# Nanobody substitutions against a Paenibacillus phage ABA sandwich domain

The surface this nanobody covers is largely hydrophobic, made of a helix and nearby strands, with acidic residues at one edge. It belongs to a phage ABA sandwich domain-containing protein from Paenibacillus, and the sequence may be just one domain of that protein.

Target: MTLTREEIQGIKPGRELDALIAKEVFGWHYGPYHTELRKYSTHIVAAWEVFVKFDLPSVGMYVDEDDNEWFTCNIGTHRATGKTGPEAICKCALLAVLGL

Starting nanobody: QVQLVESGGGLVQAGGSLRLSCAASGNDLTPLEAGWYRQTPGSQRELVATITRPTKGYAGNTNYVDSVKGRFTISGDNAKNTVYLQMSSLKPEDTAVYYCNLFAFRSGSSTLYPYWGQGTQVTVSS

Predicted complex (target, then binder):
Amino acid sequence: MTLTREEIQGIKPGRELDALIAKEVFGWHYGPYHTELRKYSTHIVAAWEVFVKFDLPSVGMYVDEDDNEWFTCNIGTHRATGKTGPEAICKCALLAVLGL
Amino acid sequence: QVQLVESGGGLVQAGGSLRLSCAASGNDLTPLEAGWYRQTPGSQRELVATITRPTKGYAGNTNYVDSVKGRFTISGDNAKNTVYLQMSSLKPEDTAVYYCNLFAFRSGSSTLYPYWGQGTQVTVSS
Repeated sequence: MTLTREEIQGIKPGRELDALIAKEVFGWHYGPYHTELRKYSTHIVAAWEVFVKFDLPSVGMYVDEDDNEWFTCNIGTHRATGKTGPEAICKCALLAVLGL
Repeated sequence: QVQLVESGGGLVQAGGSLRLSCAASGNDLTPLEAGWYRQTPGSQRELVATITRPTKGYAGNTNYVDSVKGRFTISGDNAKNTVYLQMSSLKPEDTAVYYCNLFAFRSGSSTLYPYWGQGTQVTVSS
């Protein structure tokens, strides 16, 4: 099965996203309940381990017209947004690794 | 140059208490998340506690490793740019170097940066 950009954007932070990150970014095959699976999508220090695997990544924040705060991550030409830094990082990393 | 300065470590008997402080030097940071981590020789740094600022759509949170729940409390004082870790009912296994961590935006930048302190030793004797 090939993940689409829309499917990646729709994944909620949590253990399934963490397992996907471990697999696609690090090549580690953990189940979502494995105790060694890092909490990449919910904990900023773990997310930063993903972040630093890429060349010249950035994470920023902006406020929309309704005063909602959003985080953006950029890796090359790939960009993702999320409600938290870890979410934006993990989604952007998946887009970058998968070429989407 | 931003520096995080930890204080409050030291030697304490089991069952005792310590309060760690972490002050950020500089006046150009907007903190997002602060935390305390600890490390023993030969091991990786372990999350102890984190505190996040509330954001619109999400309440801010504290988070603790299970082994310290009910004994440690993380708190912040935005006026002093300082984060605290109140440690109670200390056990010998709490012995470690404790590191302060801060993720923040600098003034004039929309980019998030991590900062780490140099660490403070906590030693709990039996």

All structures and outcomes here are computed, and none has been checked by experiment. Numbering runs sequentially along each chain and follows no antibody scheme.

At the start, the binder's CDR3 and framework cover the target's helix residues Ile44, Val45 and Trp48. CDR3 also meets the strand from Val59 to Met61, CDR1 reaches Phe71, and CDR2 lies by Asp67 and Glu69. Each mutant is built on and compared with the reference, the best design so far. Substituted residues always belong to the binder.

## Ser110→Phe + Leu112→Phe

Does this mutant retain less affinity than the reference? Yes, it is predicted to retain far less. In the reference, Ser110 and Leu112 form backbone hydrogen bonds with the target's Met61 and Val59, respectively, and Leu112 also packs against Val59. The mutant cannot be placed reliably. Two bulky rings may crowd CDR3 away from the strand.

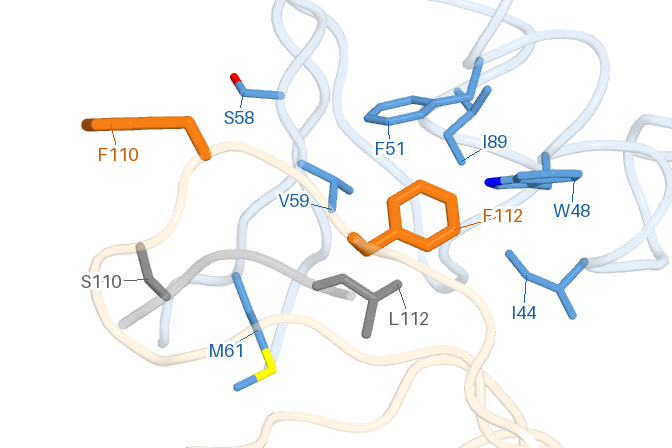
Ser110→Phe + Leu112→Phe near the target's Trp48, Val59 and Met61, with old side chains gray, new ones orange and target residues blue. Dashes in these pictures mark polar contacts in a single prediction; only those that persist from model to model count as bonds in the text.

## Leu32→Phe + Glu33→Asp

How does binding shift, if at all, with this CDR1 pair? Predicted binding shifts sharply downward. Leu32 rests on the target's Phe71 and Glu33 on Ile44, but no dependable pose emerges for the mutant. Phenylalanine may be too large for the first contact, or aspartate too short for the second.

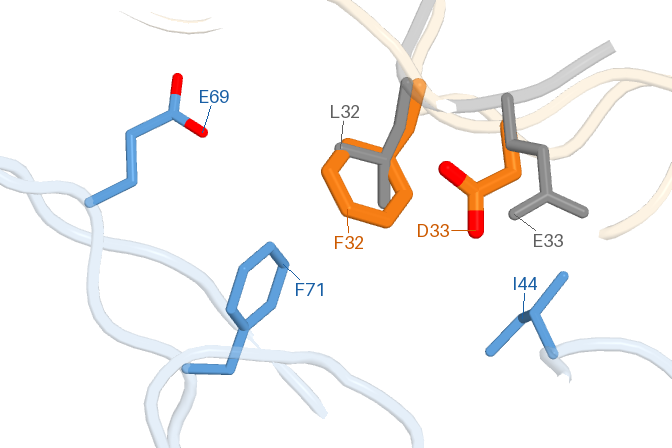
Leu32→Phe + Glu33→Asp with the target's Ile44, Glu69 and Phe71.

## Gly57→Tyr + Ser110→Gly

Would this mutant bind less well than the reference? No, it is expected to bind better, and it becomes the reference. Gly57 has no stable contact, whereas Tyr57 packs against the target's Asp67 and hydrogen-bonds to the backbone of Asp66. Gly110 gives up serine's backbone bond to Met61 and only grazes the strand.

Elsewhere, the binder's Phe105 gains contact with the target's Phe71, and Leu112 with Trp48. A flexible glycine may let CDR3 settle more closely, though the tyrosine could equally account for the gain.

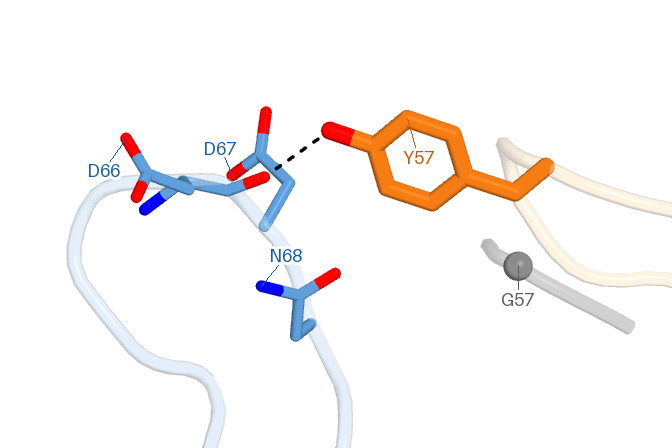
Gly57→Tyr beside the target's Asp66, Asp67 and Asn68, with the old binder laid onto the new pose.

## Thr55→Val + Phe105→Trp

What does this pair do to the strength of the complex? It greatly weakens the modelled complex. Thr55 lies against the target's Glu69, and Phe105 sits on Gly60, Met61 and Phe71. The mutant's position is uncertain. Gly60 has no side chain, so a ring can lie close to the strand there, and the larger tryptophan may not fit the same space.

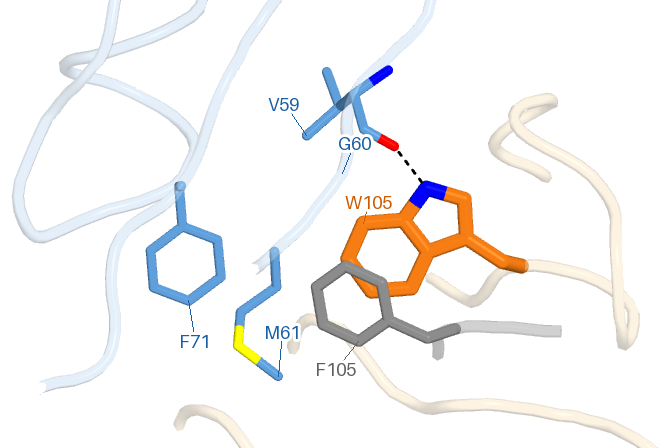
Phe105→Trp near the target's Val59, Gly60, Met61 and Phe71.

## Leu32→Arg + Gly110→Ala

Do these substitutions impair binding? Yes, predicted binding is severely impaired, and no credible arrangement is found. Arginine puts a charge where leucine meets the target's Phe71, while alanine restricts the backbone where Gly110 skims the strand. Since both arginine and phenylalanine at 32 appear in poor mutants, leucine's size and hydrophobicity may both matter.

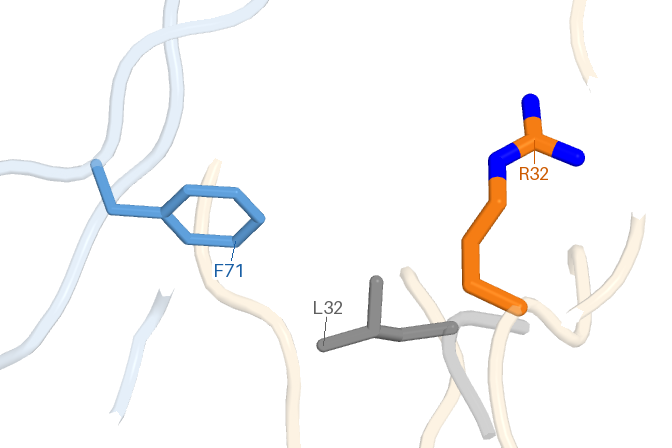
Leu32→Arg beside the target's Phe71, with the mutant laid onto the earlier pose.

## Thr111→Ile + Leu112→Asn

Does this mutant hold less affinity than the reference? Yes, much less by prediction. Thr111 only brushes the target's Ser58 and Val59, but Leu112 packs against Trp48 and Val59 and bonds to the Val59 backbone. The mutant has no well-defined pose. Asparagine is close to leucine in size but polar, so lost hydrophobic packing is a plausible cause.

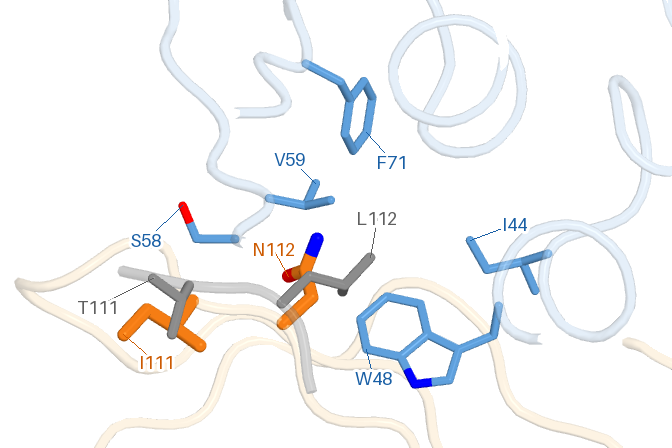
Thr111→Ile + Leu112→Asn near the target's Trp48, Ser58 and Val59, with the mutant laid onto the earlier pose.

## Phe105→Trp + Pro114→Asp

Which way, if any, does binding shift here? It shifts downward in the model, and the nanobody takes a different pose. Trp105 trades phenylalanine's contacts with the target's Gly60, Met61 and Phe71 for Tyr62, Asp64 and Trp70. Pro114 packs against Trp48 in the reference, whereas Asp114 forms a salt bridge with the target's Arg79. These new contacts apparently do not make up for the hydrophobic fit they replace.

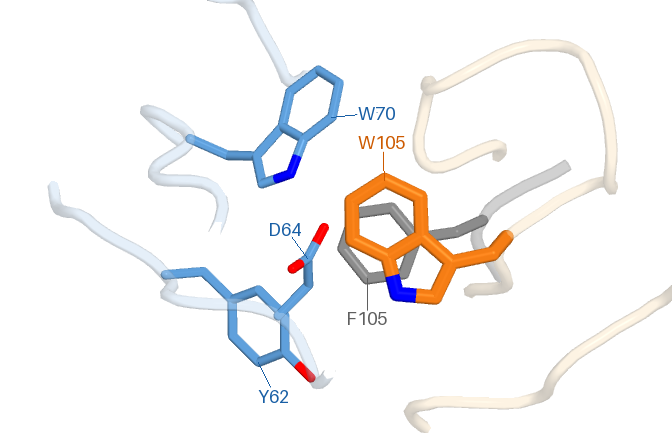
Phe105→Trp with the target's Tyr62, Asp64 and Trp70, the old binder laid onto the new pose.

## Thr55→Ser + Phe105→Ala

Would this mutant bind less well than the reference? Yes, it is expected to bind far less well, and its placement is unresolved. Serine removes a methyl group beside the target's Glu69, and alanine removes the whole ring that covers Gly60, Met61 and Phe71. With both larger and smaller replacements faring poorly, phenylalanine looks well matched to this spot.

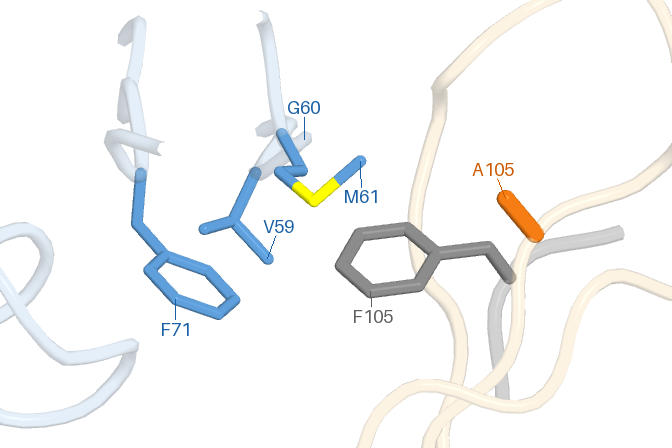
Phe105→Ala near the target's Gly60, Met61 and Phe71.

## Tyr57→Arg + Phe103→Leu

What happens to the strength of the complex with this pair? Its computed strength falls steeply, with no convincing pose. Tyr57 contacts the target's Asp66 and Asp67, an acidic setting that might in principle suit arginine. Phe103, however, spans Ile44, Val45 and Trp48, and leucine may be too small to cover all three.

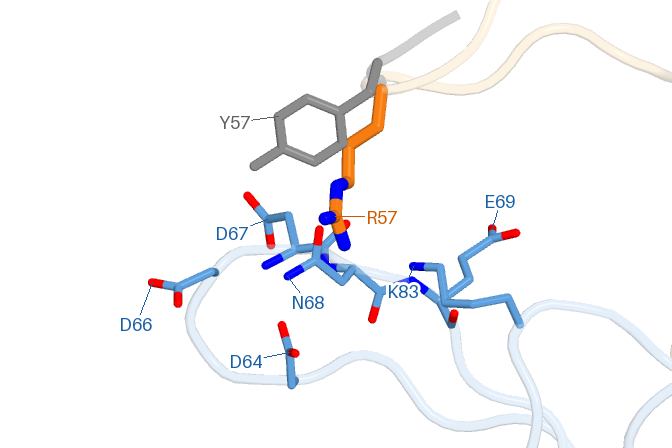
Tyr57→Arg near the target's Asp66, Asp67 and Glu69, with the mutant laid onto the earlier pose.

## Tyr57→Phe + Leu112→Arg

Does this combination impair binding? Yes, heavily, according to the prediction, which cannot settle on a placement. Phenylalanine lacks the hydroxyl that tyrosine can offer the target's Asp66 backbone. Arginine brings a charge to leucine's place against Trp48 and Val59, where burying it would probably be costly.

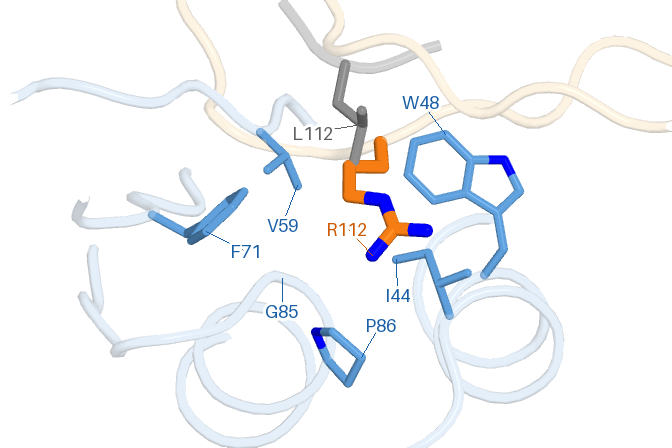
Leu112→Arg near the target's Ile44, Trp48 and Val59, with the mutant laid onto the earlier pose.

## Phe103→Tyr + Gly110→Tyr

Does this mutant keep less affinity than the reference? Yes, its predicted affinity is far lower, and no pose can be trusted. Tyr103 adds a hydroxyl to a ring lying on the target's nonpolar Ile44, Val45 and Trp48. Tyr110 adds bulk where glycine passes lightly over Val59 to Met61. Either could disturb the fit.

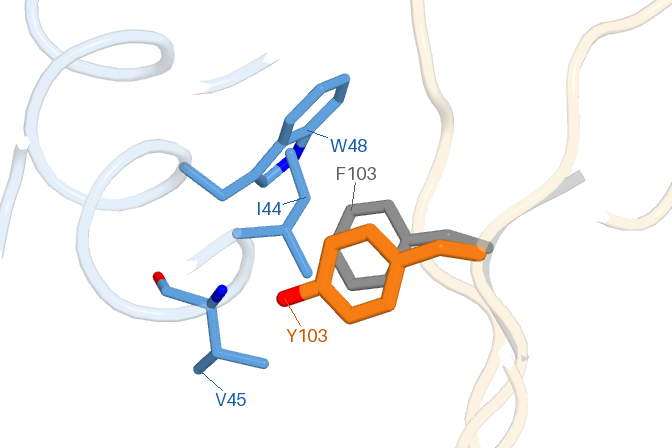
Phe103→Tyr by the target's Ile44, Val45 and Trp48, with the mutant laid onto the earlier pose.

## Lys56→Ile + Leu112→Phe

How does binding respond to these substitutions? It drops sharply in the model, leaving the binding geometry undetermined. Isoleucine cannot reproduce the salt bridge that Lys56 makes with the target's Asp67 in the reference. Phe112 appears in a second poor mutant, now with a different partner, which suggests that the space by Trp48 and Val59 suits leucine better than a rigid ring.

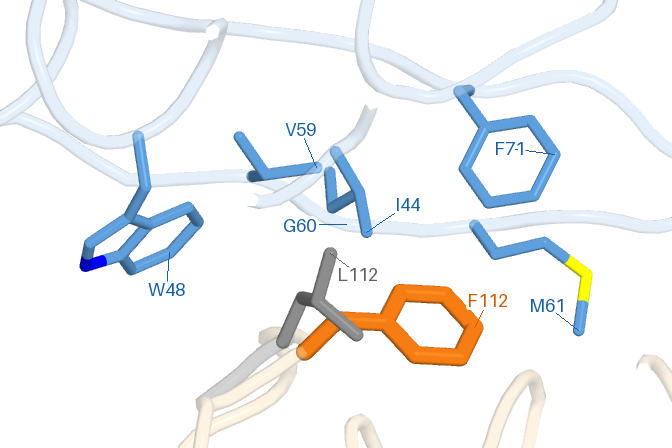
Leu112→Phe near the target's Trp48, Val59 and Phe71, with the mutant laid onto the earlier pose.

## Thr30→Asp + Lys56→Arg

Would this mutant bind less well than the reference? No, it is predicted to bind better and takes over as the reference. Neither threonine nor aspartate at 30 has a lasting target contact. Arg56 has none either, so lysine's packing and salt bridge with Asp67 are lost. The contacts do not explain the gain, but that salt bridge appears dispensable.

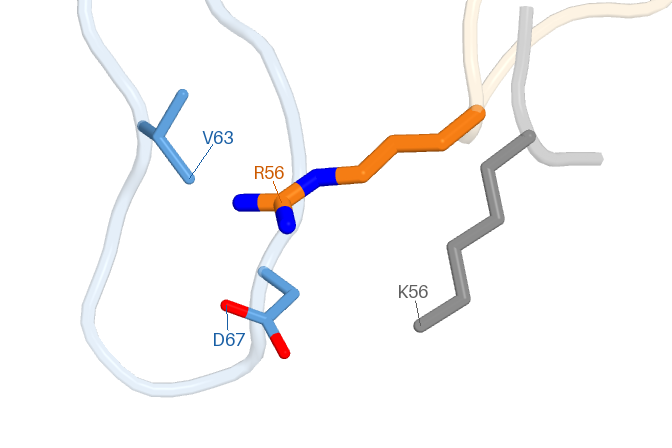
Lys56→Arg with the target's Val63 and Asp67.

## Tyr57→Gly + Phe103→Val

What does this pair do to the strength of the complex? It makes the modelled complex much weaker, with no reliable docking. In the current reference, Tyr57 only grazes the target's Glu69, while Phe103 still covers Ile44, Val45 and Trp48. Shrinking that ring to valine therefore seems the likelier cause.

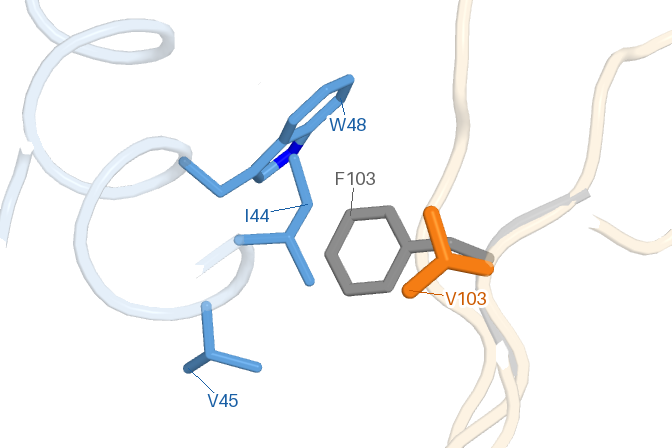
Phe103→Val by the target's Ile44, Val45 and Trp48, with the mutant laid onto the earlier pose.

## Asn101→Lys + Phe103→Tyr

Do these substitutions impair binding? Yes, expected binding is badly impaired, and the pose is again unclear. Asn101 lightly touches the target's Val45, so lysine brings a charge to the rim of the hydrophobic patch. Tyr103 again places a hydroxyl on that patch, where it may lack a hydrogen-bond partner.

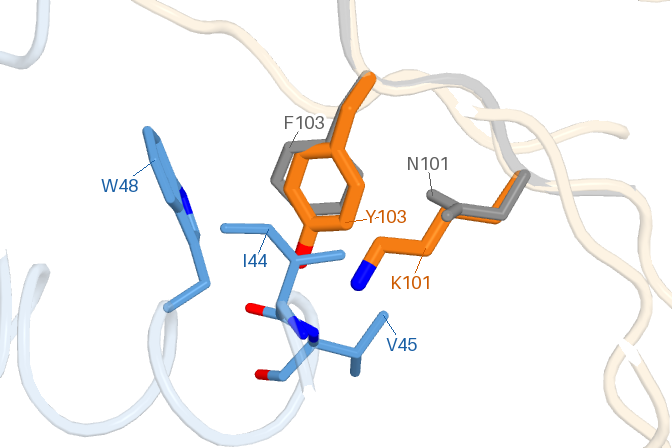
Asn101→Lys + Phe103→Tyr near the target's Ile44, Val45 and Trp48, with the mutant laid onto the earlier pose.

## Thr55→Glu + Tyr57→Ser

Does this mutant retain less affinity than the reference? No, it is predicted to hold more and becomes the reference. Thr55 and Tyr57 each make only glancing contact with the target's Glu69, and neither replacement has a persistent contact. Polar side chains should suit positions open to solvent, but the contacts leave the improvement unexplained.

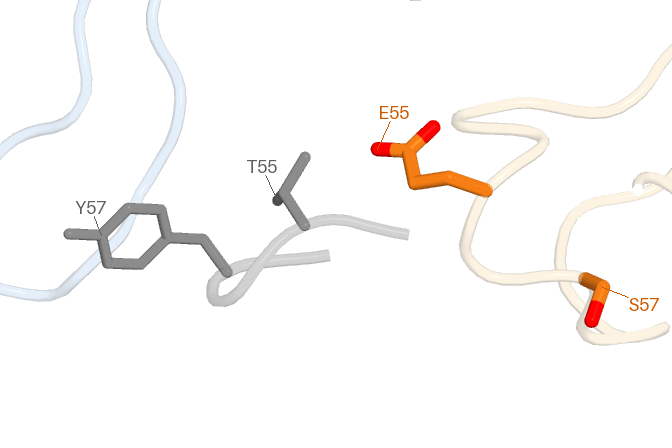
Thr55→Glu + Tyr57→Ser, with the old binder laid onto the new pose and no target residue close enough to draw.

## What this target wants from a binder

The best design overall carries Thr30→Asp + Thr55→Glu + Lys56→Arg + Gly57→Ser + Ser110→Gly. It is predicted to bind far better than the starting nanobody, and its modelled interface is moderately confident.

Final nanobody: QVQLVESGGGLVQAGGSLRLSCAASGNDLDPLEAGWYRQTPGSQRELVATITRPERSYAGNTNYVDSVKGRFTISGDNAKNTVYLQMSSLKPEDTAVYYCNLFAFRSGSGTLYPYWGQGTQVTVSS

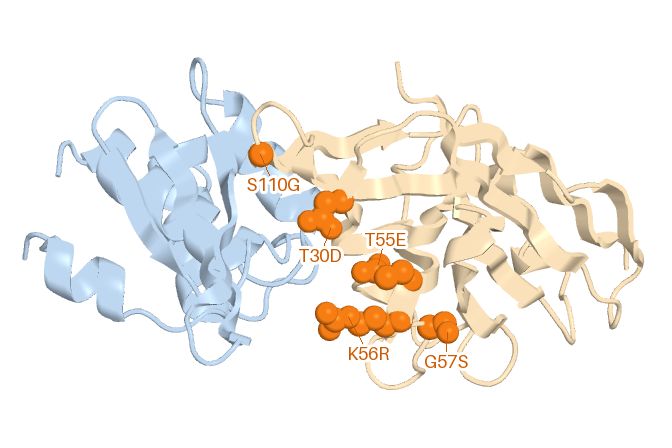
The whole final complex, with the target pale blue, the binder pale orange and side chains that differ from the start as orange spheres.

The predictions favor hydrophobic side chains of well-matched size at four binder positions. Phe103 covers the target's Ile44, Val45 and Trp48, and Phe105 lies on Gly60, Met61 and Phe71. Leu32 also meets Phe71, while Leu112 packs against Trp48 and Val59 and keeps a backbone hydrogen bond with Val59. Around them, the binder's Pro114 rests on Trp48, and its framework Tyr37 and Trp116 rest on Val45.

The acidic edge appears more forgiving. The binder's unchanged Arg53 forms a salt bridge with the target's Glu69 in the final model, while positions 55 to 57 accept polar or charged residues and seem to need no direct contact. Glycine at 110 is present in every improved mutant.

The predictions argue against enlarging, shrinking or adding polarity to Leu32, Phe103, Phe105 or Leu112, since every mutant that alters one of them fares worse. Because all substitutions come in pairs, the role of any single one remains an inference.